A tryptophan stands out from one helix of the target, a putative acetyltransferase from Gallaecimonas pentaromativorans, amid leucines, alanines and a proline, with polar residues around the edge. The binder is a helical miniprotein of 72 residues.

Target sequence: MIRQLKSQADRQMVSDIWLASAPKALAYLPRHQWQQELCWLNEQLLAQSEAWLYDDGRVRGFVLLSRDGLNHLCVDPDAERRGIGRALLSFAQSRRHPLRLSAPCQHKDAIAFFRHQGFKPVSEQLDGRTGQWQLLMIHSTSQGYFQR

Starting binder: SNMTPEEREAKKKELEERVMEKIEEKKGQGLTKTEILQKAFLEVLMEIEDDEDVPVGLEVLAILVKTYLKNN

The predicted pose of the binder on its target:
């Protein structure tokens, strides 16, 4: 079930899931950027985001939405390959028309996942925070419902 | 990497022990378990001199998330 983040316990579980997924993200960054990356998820970002959780008896993943963008989508590594990422992304697509995101250009599997879910590339931008090129992608449909 | 499986396992255990030492130093200071692990991990990883050991350090973080955060 996808439900809105409401409690401090929910915030703690989101932080734990994010830290659990961090090793994969950090592997692509120089060490001098790791503190900034590990501290990226914070109370200000959560307060500015519309946050939704995938909860099947335990919180397995989350998505953070801004006004017109997907700020983050994260699945607990212990729950990967169960369609949770697709479910969270489809939910985000139902909440936003259009929905925008940015993905590092080097993350080819993530880009392929978003393309399979109907996102189209728009432009490449240098991220001043990380020095990495990112691909801006957009999903735009008037129907706004999930397709596999 | 020229590290044998035995050398990798020994390094993993060494790094895990160093992170656990940092965790113990940070207990009782009003930090959440997530904050403690995050800080302890960064301190140990930034001390690694041999870049070939860094992937082992990332593996240790994944282990400690399971054993320290999710078990308690």
């Amino acid at each position: 079930m996808i439900r809105q983040l409401k409690s401090q316990a929910d915030r703690q579980m989101v932080s734990d899931i994010w830290l659990a997924s961090a090793p994969k993200a950090l592997a692509y960054l120089p060490r001098h950027q790791w503190q900034q990356e590990l501290c990226w998820l914070n109370e200000q970002l959560l307060a500015q985001s519309e946050a939704w959780l995938y909860d099947d008896g335990r919180v397995r993943g989350f998505v953070l939405l801004s006004r017109d963008g997907l700020n983050h989508l994260c699945v607990d590594p212990d729950a990967e390959r169960r369609g949770i990422g697709r479910a969270l992304l489809s939910f985000a697509q139902s909440r936003r028309h259009p929905l925008r995101l940015s993905a590092p250009c080097q993350h080819k599997d993530a880009i392929a996942f978003f393309r399979h879910q109907g996102f189209k590339p728009v432009s490449e931008q240098l991220d001043g925070r990380t020095g990495q090129w990112q691909l801006l992608m957009i999903h735009s449909t008037s129907q706004g419902y999930f397709q596999r | 990497s020229n590290m044998t499986p035995e050398e990798r396992e020994a390094k993993k255990k060494e790094l895990e022990e160093r992170v656990m030492e940092k965790i113990e130093e940070k207990k009782g200071q009003g930090l959440t378990k997530t904050e403690i692990l995050q800080k302890a991990f960064l301190e140990v990883l930034m001390e690694i001199e041999d870049d070939e050991d860094v992937p082992v350090g990332l593996e240790v973080l994944a282990i400690l998330v399971k054993t320290y955060l999710k078990n308690n």

That tryptophan is the target's W34, and the binder begins with L42, L45, V54 and L58 against it. Helices 2 and 3 of the binder form most of the interface. The structures and every shift in binding described here are computed, and none has been checked by experiment. Each variant is built on, and compared with, the incumbent, the best design so far.

What does V65F do in binder helix 3?

It brings a large predicted loss and is dropped. Valine rests against the target's L19 and A20, whereas the phenylalanine variant cannot be placed reliably on the target. The aromatic ring is probably too bulky for a spot so close to the target helix.

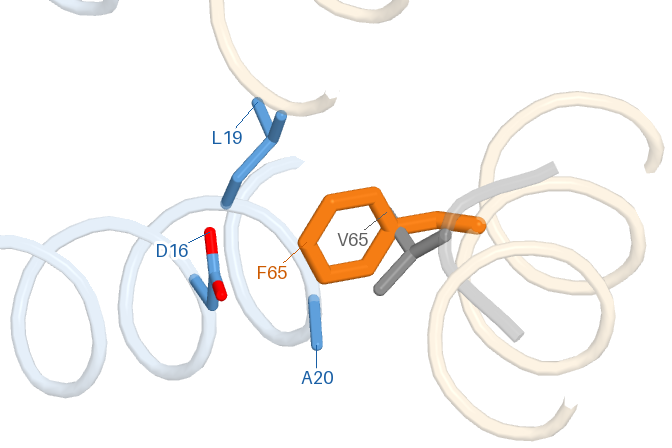
V65F beside target D16, L19 and A20, with the old side chain gray, the new one orange and the target's residues blue. Only one of the repeated predictions is pictured each time, with dashes for its possible hydrogen bonds; a bond that most other predictions lack is treated as absent in the text.

How does K12V+Q38G+L42Y+V54E fare?

The combination is predicted to be strongly deleterious, and no dependable pose emerges. In the incumbent, K12 makes no steady contact, Q38 hydrogen-bonds to the backbone of target L38, L42 meets target W34, Q35 and L38, and V54 lies against target R31 and W34. Glycine can weaken a helix and glutamate puts a charge beside the tryptophan, but neither can be singled out.

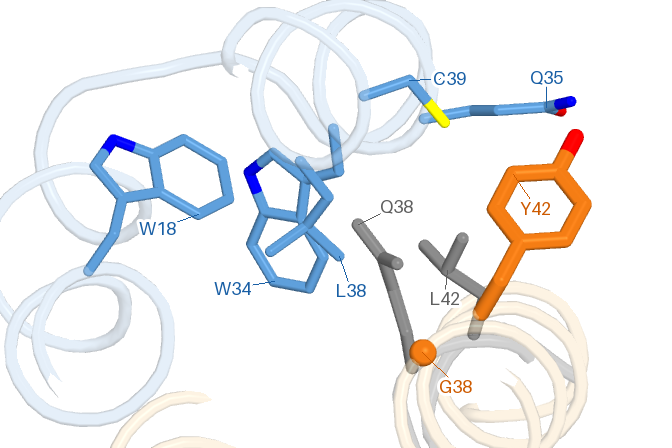
L42Y and Q38G, overlaid on the earlier design's pose, near target W18, W34, Q35, L38 and C39.

What about I36R, in helix 2?

This substitution is predicted to be neutral, so the incumbent stays. Neither isoleucine nor arginine keeps in contact with the target, which probably explains why such a different side chain matters so little.

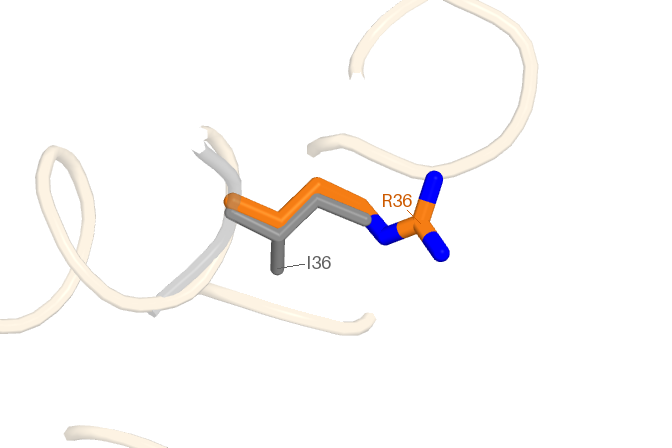
I36R, with no target residue near enough to be drawn.

What follows from P5K, in helix 1?

The score is essentially unchanged, and the variant is not adopted. Position 5 is away from the interface as either proline or lysine. Elsewhere, binder L69 comes to touch target D16, without evident benefit.

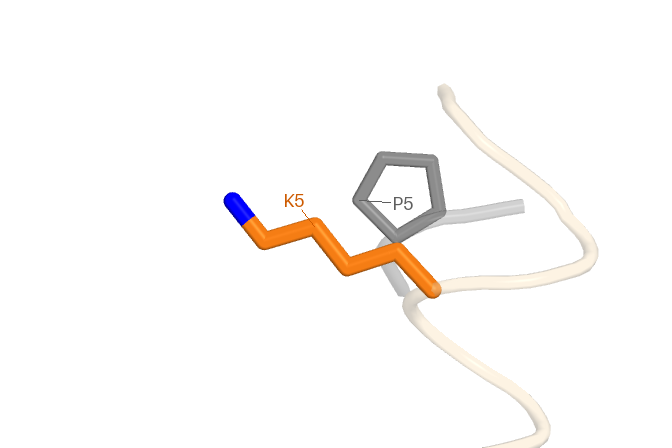
P5K, with no target residue within drawing range.

Where does L37F+F41Q+L45Y+D51E lead?

It is far inferior by the score and yields no trustworthy complex. In the incumbent, L37 sits on target L19, F41 grazes target L26 and L38, and L45 leans on target W34. Target R31 has a hydrogen bond to the backbone of L45 and a salt bridge to D51. Enlarging two leucines while making F41 polar may spoil the hydrophobic face, though the effects cannot be separated.

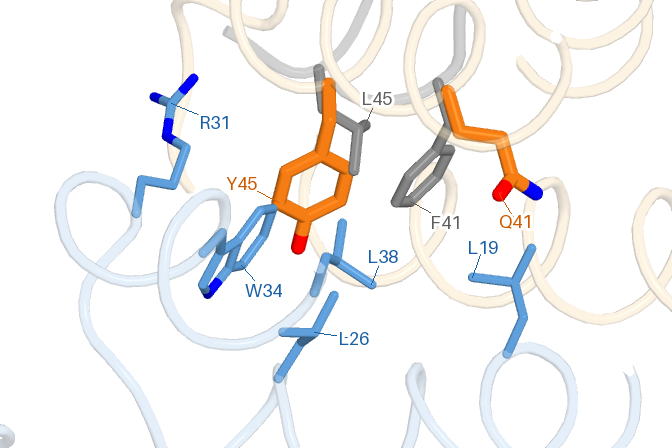
L45Y and F41Q, overlaid on the earlier design's pose, near target L19, L26, R31, W34 and L38.

How does L45F, in helix 2, compare?

It gives a predicted gain and becomes the incumbent. Phenylalanine keeps the backbone hydrogen bond to target R31 and the contact with W34, and also packs against R31, as a flat ring can along an arginine. That may outweigh the contacts lost nearby: binder V54 leaves target W34, and binder L58 leaves target P23 and L26.

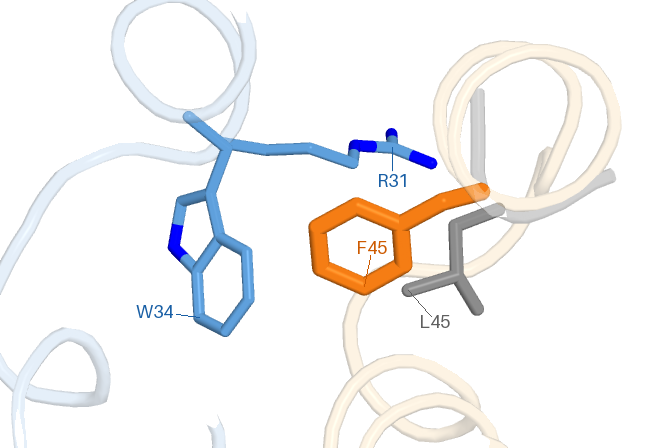
L45F next to target R31 and W34.

What is the effect of T32Q+T34E+L42V+K70D?

A large predicted loss results, with no reliable pose. In the incumbent, T32 lies near target Q12, T34 hydrogen-bonds to target Q12 and D16, L42 covers target W34, Q35 and L38, and K70 forms salt bridges with target D76 and D78. The variant puts acids at two positions that face aspartates, so repulsion is a plausible cause, although the shorter valine could contribute.

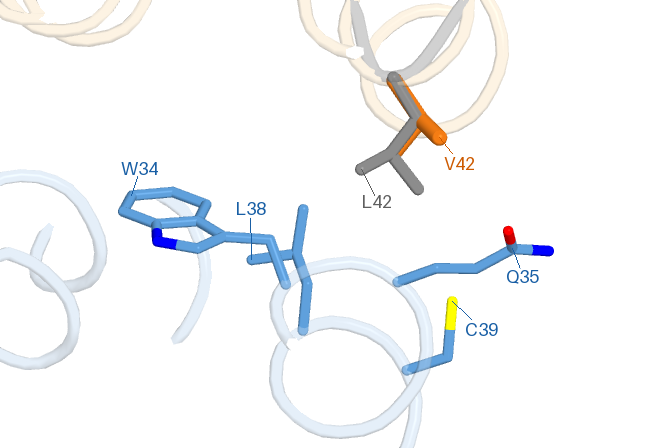
L42V, overlaid on the earlier design's pose, near target W34, Q35, L38 and C39.

And T34S+Q38L+L58F+V65W?

This set is predicted to be highly deleterious and is discarded, its position on the target uncertain. It alters T34 and its hydrogen bonds, Q38 on target L38, L58 on target A27 and W34, and V65 on target L19 and A20. Crowding by the new rings is a reasonable guess, since a ring at position 65 has already fared badly alone.

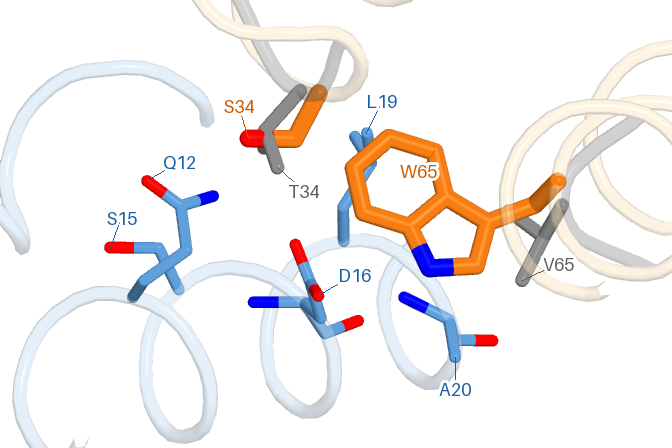
V65W and T34S, overlaid on the earlier design's pose, near target Q12, S15, D16, L19 and A20.

What happens with V54A, in helix 3?

The variant is superior by the score and takes over as incumbent. Valine touches target R31, while alanine meets W34 instead. Binder T34, L58 and A62 pick up target L19, L26 and P23 respectively, although F45 loses its packing on target R31 and W34, and L61 leaves target L19. The smaller side chain may let the helices settle more comfortably against the target.

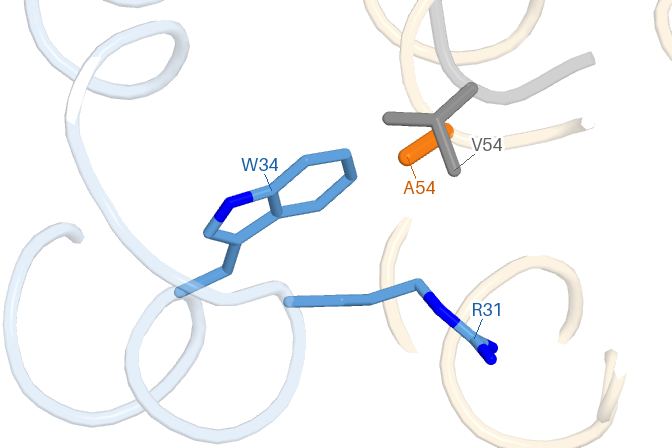
V54A next to target R31 and W34.

How does K13E+T32S+F45L+G57L turn out?

It is predicted to be beneficial, and all four substitutions are carried forward. In the loop before helix 2, S32 hydrogen-bonds to target Q12, which threonine only touched. The restored L45 retains the backbone bond to target R31 and packs on R31 and W34, while binder F41 gains target L26 and A54 gains target R31.

Positions 13 and 57 have no steady target contact before or after, though replacing glycine could stabilize helix 3. No single substitution can take the credit, and the best residue at 45 may depend on its neighbours.

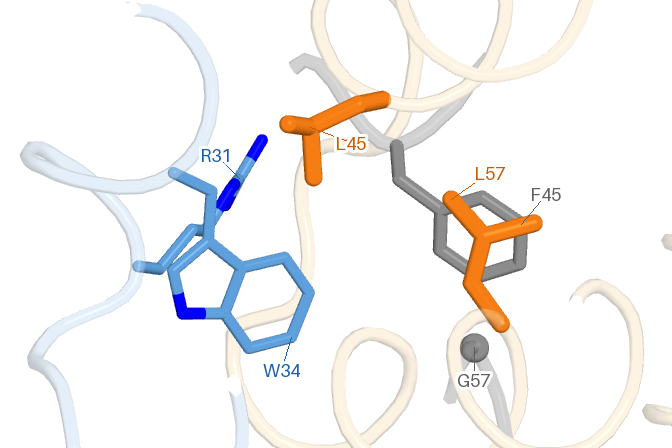
F45L and G57L, with target R31 and W34.

What does L58V do in helix 3?

It causes a predicted loss, so leucine stays. Leucine spans the target's L26, A27 and W34, whereas valine keeps only W34 and picks up P23. The shorter side chain apparently fills this hydrophobic patch less well, and its early branching also suits a helix less.

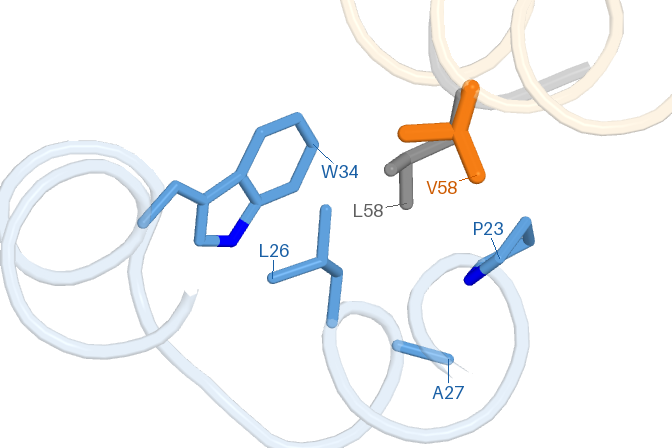
L58V among target P23, L26, A27 and W34.

How is A54E received?

It is inferior by the score and is set aside. Glutamate keeps alanine's contacts with target R31 and W34 and even adds a salt bridge to R31, so the contacts alone do not explain the result. Partly burying a charge may be costly, and as alanine also outperforms valine, this position seems to favor a small residue.

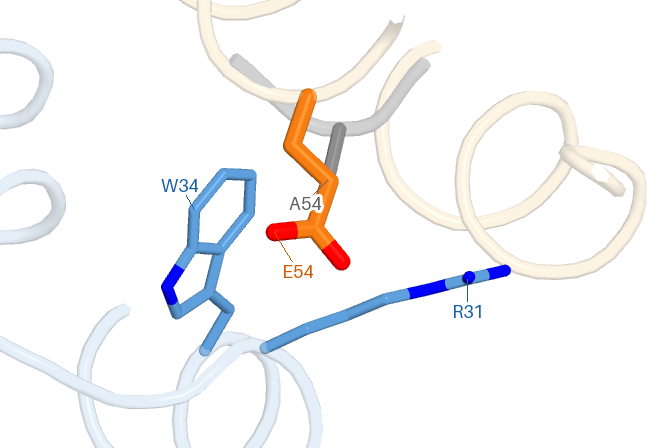
A54E next to target R31 and W34.

What comes of L37A, in helix 2?

The substitution is predicted to be deleterious, and the incumbent holds. Leucine packs against target L19, which alanine hardly reaches. Binder L69 moves into contact with L19, but this apparently fails to replace the direct meeting of two leucines at position 37.

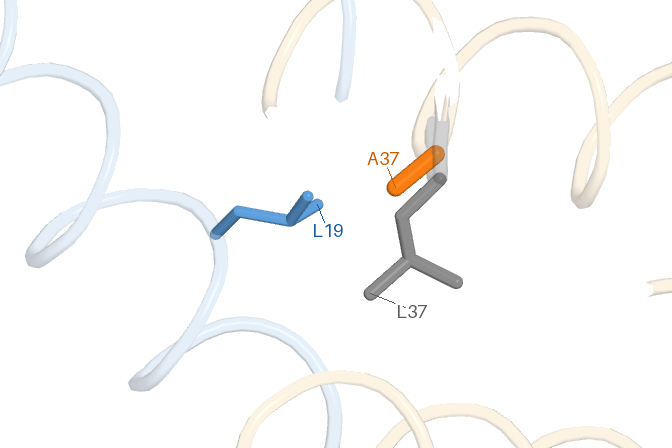
L37A opposite target L19.

What about A62F, in helix 3?

Here the outcome is a predicted loss, and alanine is retained. Both residues touch target P23, and in the variant binder L58 does too. No lost contact accounts for the decline; the ring may simply be too large for a gap that a methyl group already bridges.

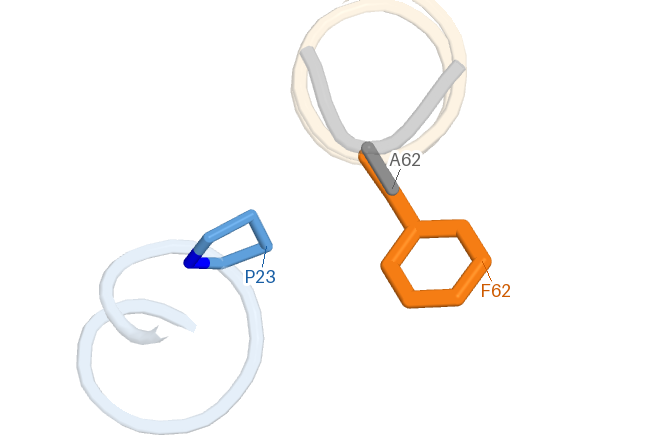
A62F opposite target P23.

How does S32T+L42Y+L58P+Y68F perform?

It is far inferior by the score and goes no further. T32 touches target Q12 without serine's hydrogen bond. Y42 gains a hydrogen bond to target Q35 but gives up target L38, P58 keeps target L26 and W34 but loses A27, and position 68 stays out of steady contact. Binder F41 and A54 leave target W34 as L57 reaches it. Proline within helix 3 is a likely culprit, since it interrupts backbone hydrogen bonding, but it is not tested alone.

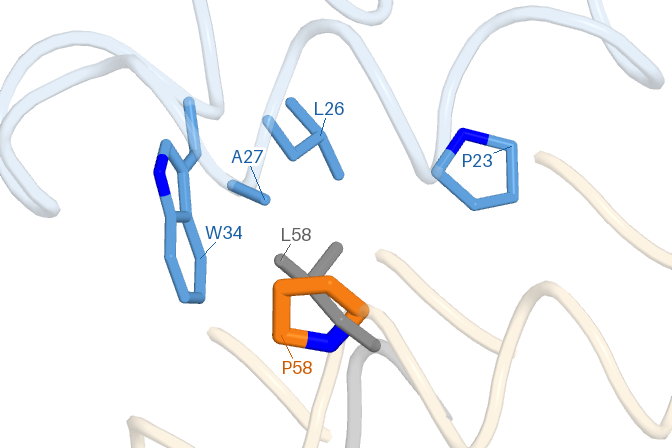
L58P among target P23, L26, A27 and W34.

What is the result of L58M?

Methionine is predicted to be deleterious and is not kept. It holds on to target L26 and W34 but trades A27 for P23, and binder F41 loses target L26. Like valine and proline, it misses A27, which suggests that leucine's shape matters here beyond its hydrophobicity.

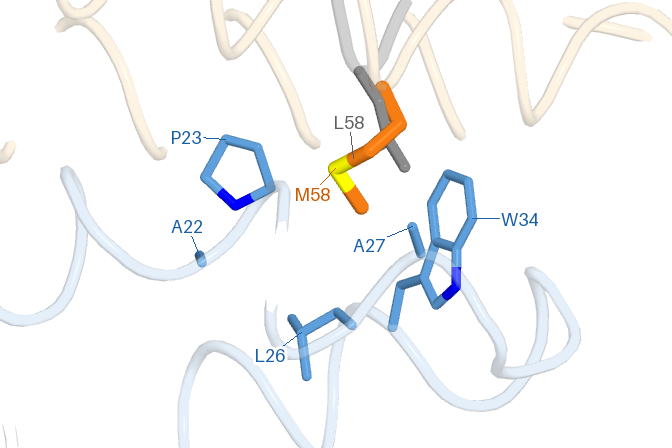
L58M among target A22, P23, L26, A27 and W34.

What does D51E do in helix 3?

It is level with the incumbent by the score, and aspartate remains. Both acids form the salt bridge with target R31, whose flexible side chain can presumably accommodate the extra length.

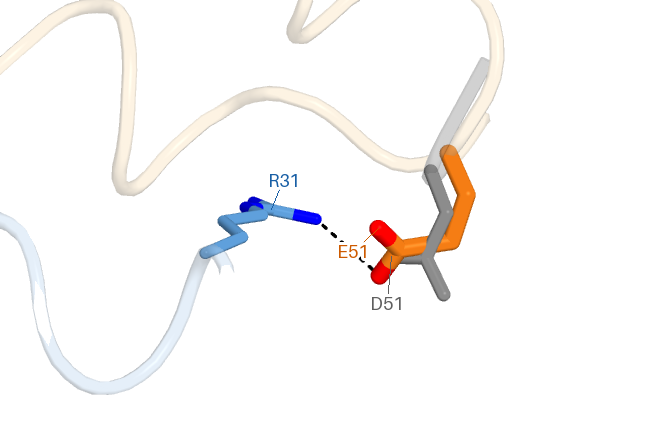
D51E opposite target R31.

Where does T34H+Q38V+L45Y+I48L stand?

It shows a large predicted loss and is rejected. H34 keeps threonine's packing on target S15 and L19 and its hydrogen bond to D16, but loses the bond to Q12. V38 touches target L19 as glutamine did, and Y45 packs on target R31 and W34 as leucine did, hydrogen-bonding to the backbone of R31. In the loop, L48 loses both the backbone bond and the packing that isoleucine has with R31. Binder V65 gains target L19 while F41 loses target L26. Weaker anchoring at both Q12 and R31 may be responsible, though no substitution is isolated.

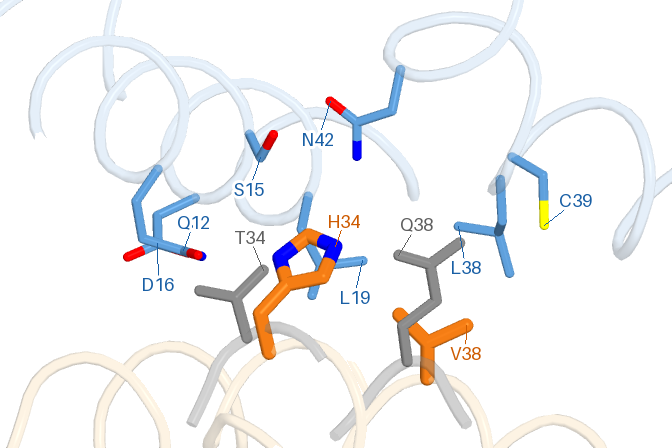
T34H and Q38V near target Q12, S15, D16, L19, L38, C39 and N42.

The best design overall is the starting binder with K13E+T32S+V54A+G57L, position 45 having returned to leucine. It shows a large predicted gain over the start, and its interface is modelled with confidence.

Final binder: SNMTPEEREAKKEELEERVMEKIEEKKGQGLSKTEILQKAFLEVLMEIEDDEDAPVLLEVLAILVKTYLKNN

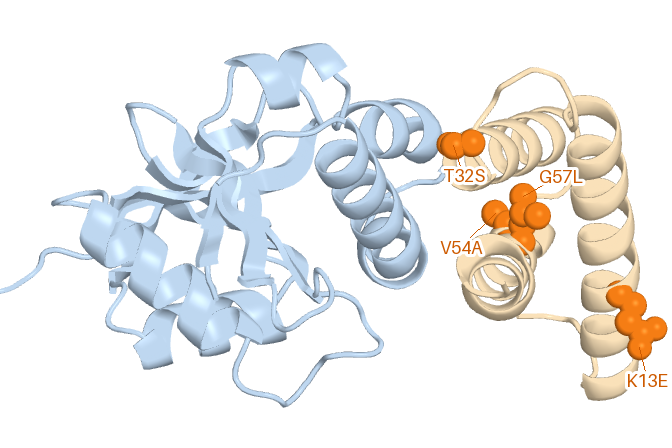
The final complex, with the target pale blue, the binder pale orange and the side chains that differ from the start as orange spheres.

For this target, the predictions favor a closely fitted hydrophobic face. Binder F41, L45, A54 and L58 surround the target's W34, with L42 alongside on target Q35 and L38, and L37 and L61 on target L19. Leucine is preferred to valine or methionine at 58 and to alanine at 37, while position 45 can take leucine or phenylalanine. Small side chains suit the close approaches: alanine at 54 and 62, and valine at 65.

At the rim, the favored design has hydroxyl groups at 32 and 34 for the target's Q12 and D16, and a lysine at 70 for target D76 and D78. Target R31 is held by the backbone at 45 and 48 and by either acid at 51. The predictions argue against aromatic rings at 62 or 65 and glutamate at 54. On the weaker evidence of combined substitutions, they also discourage proline at 58 and acids facing the target's aspartates.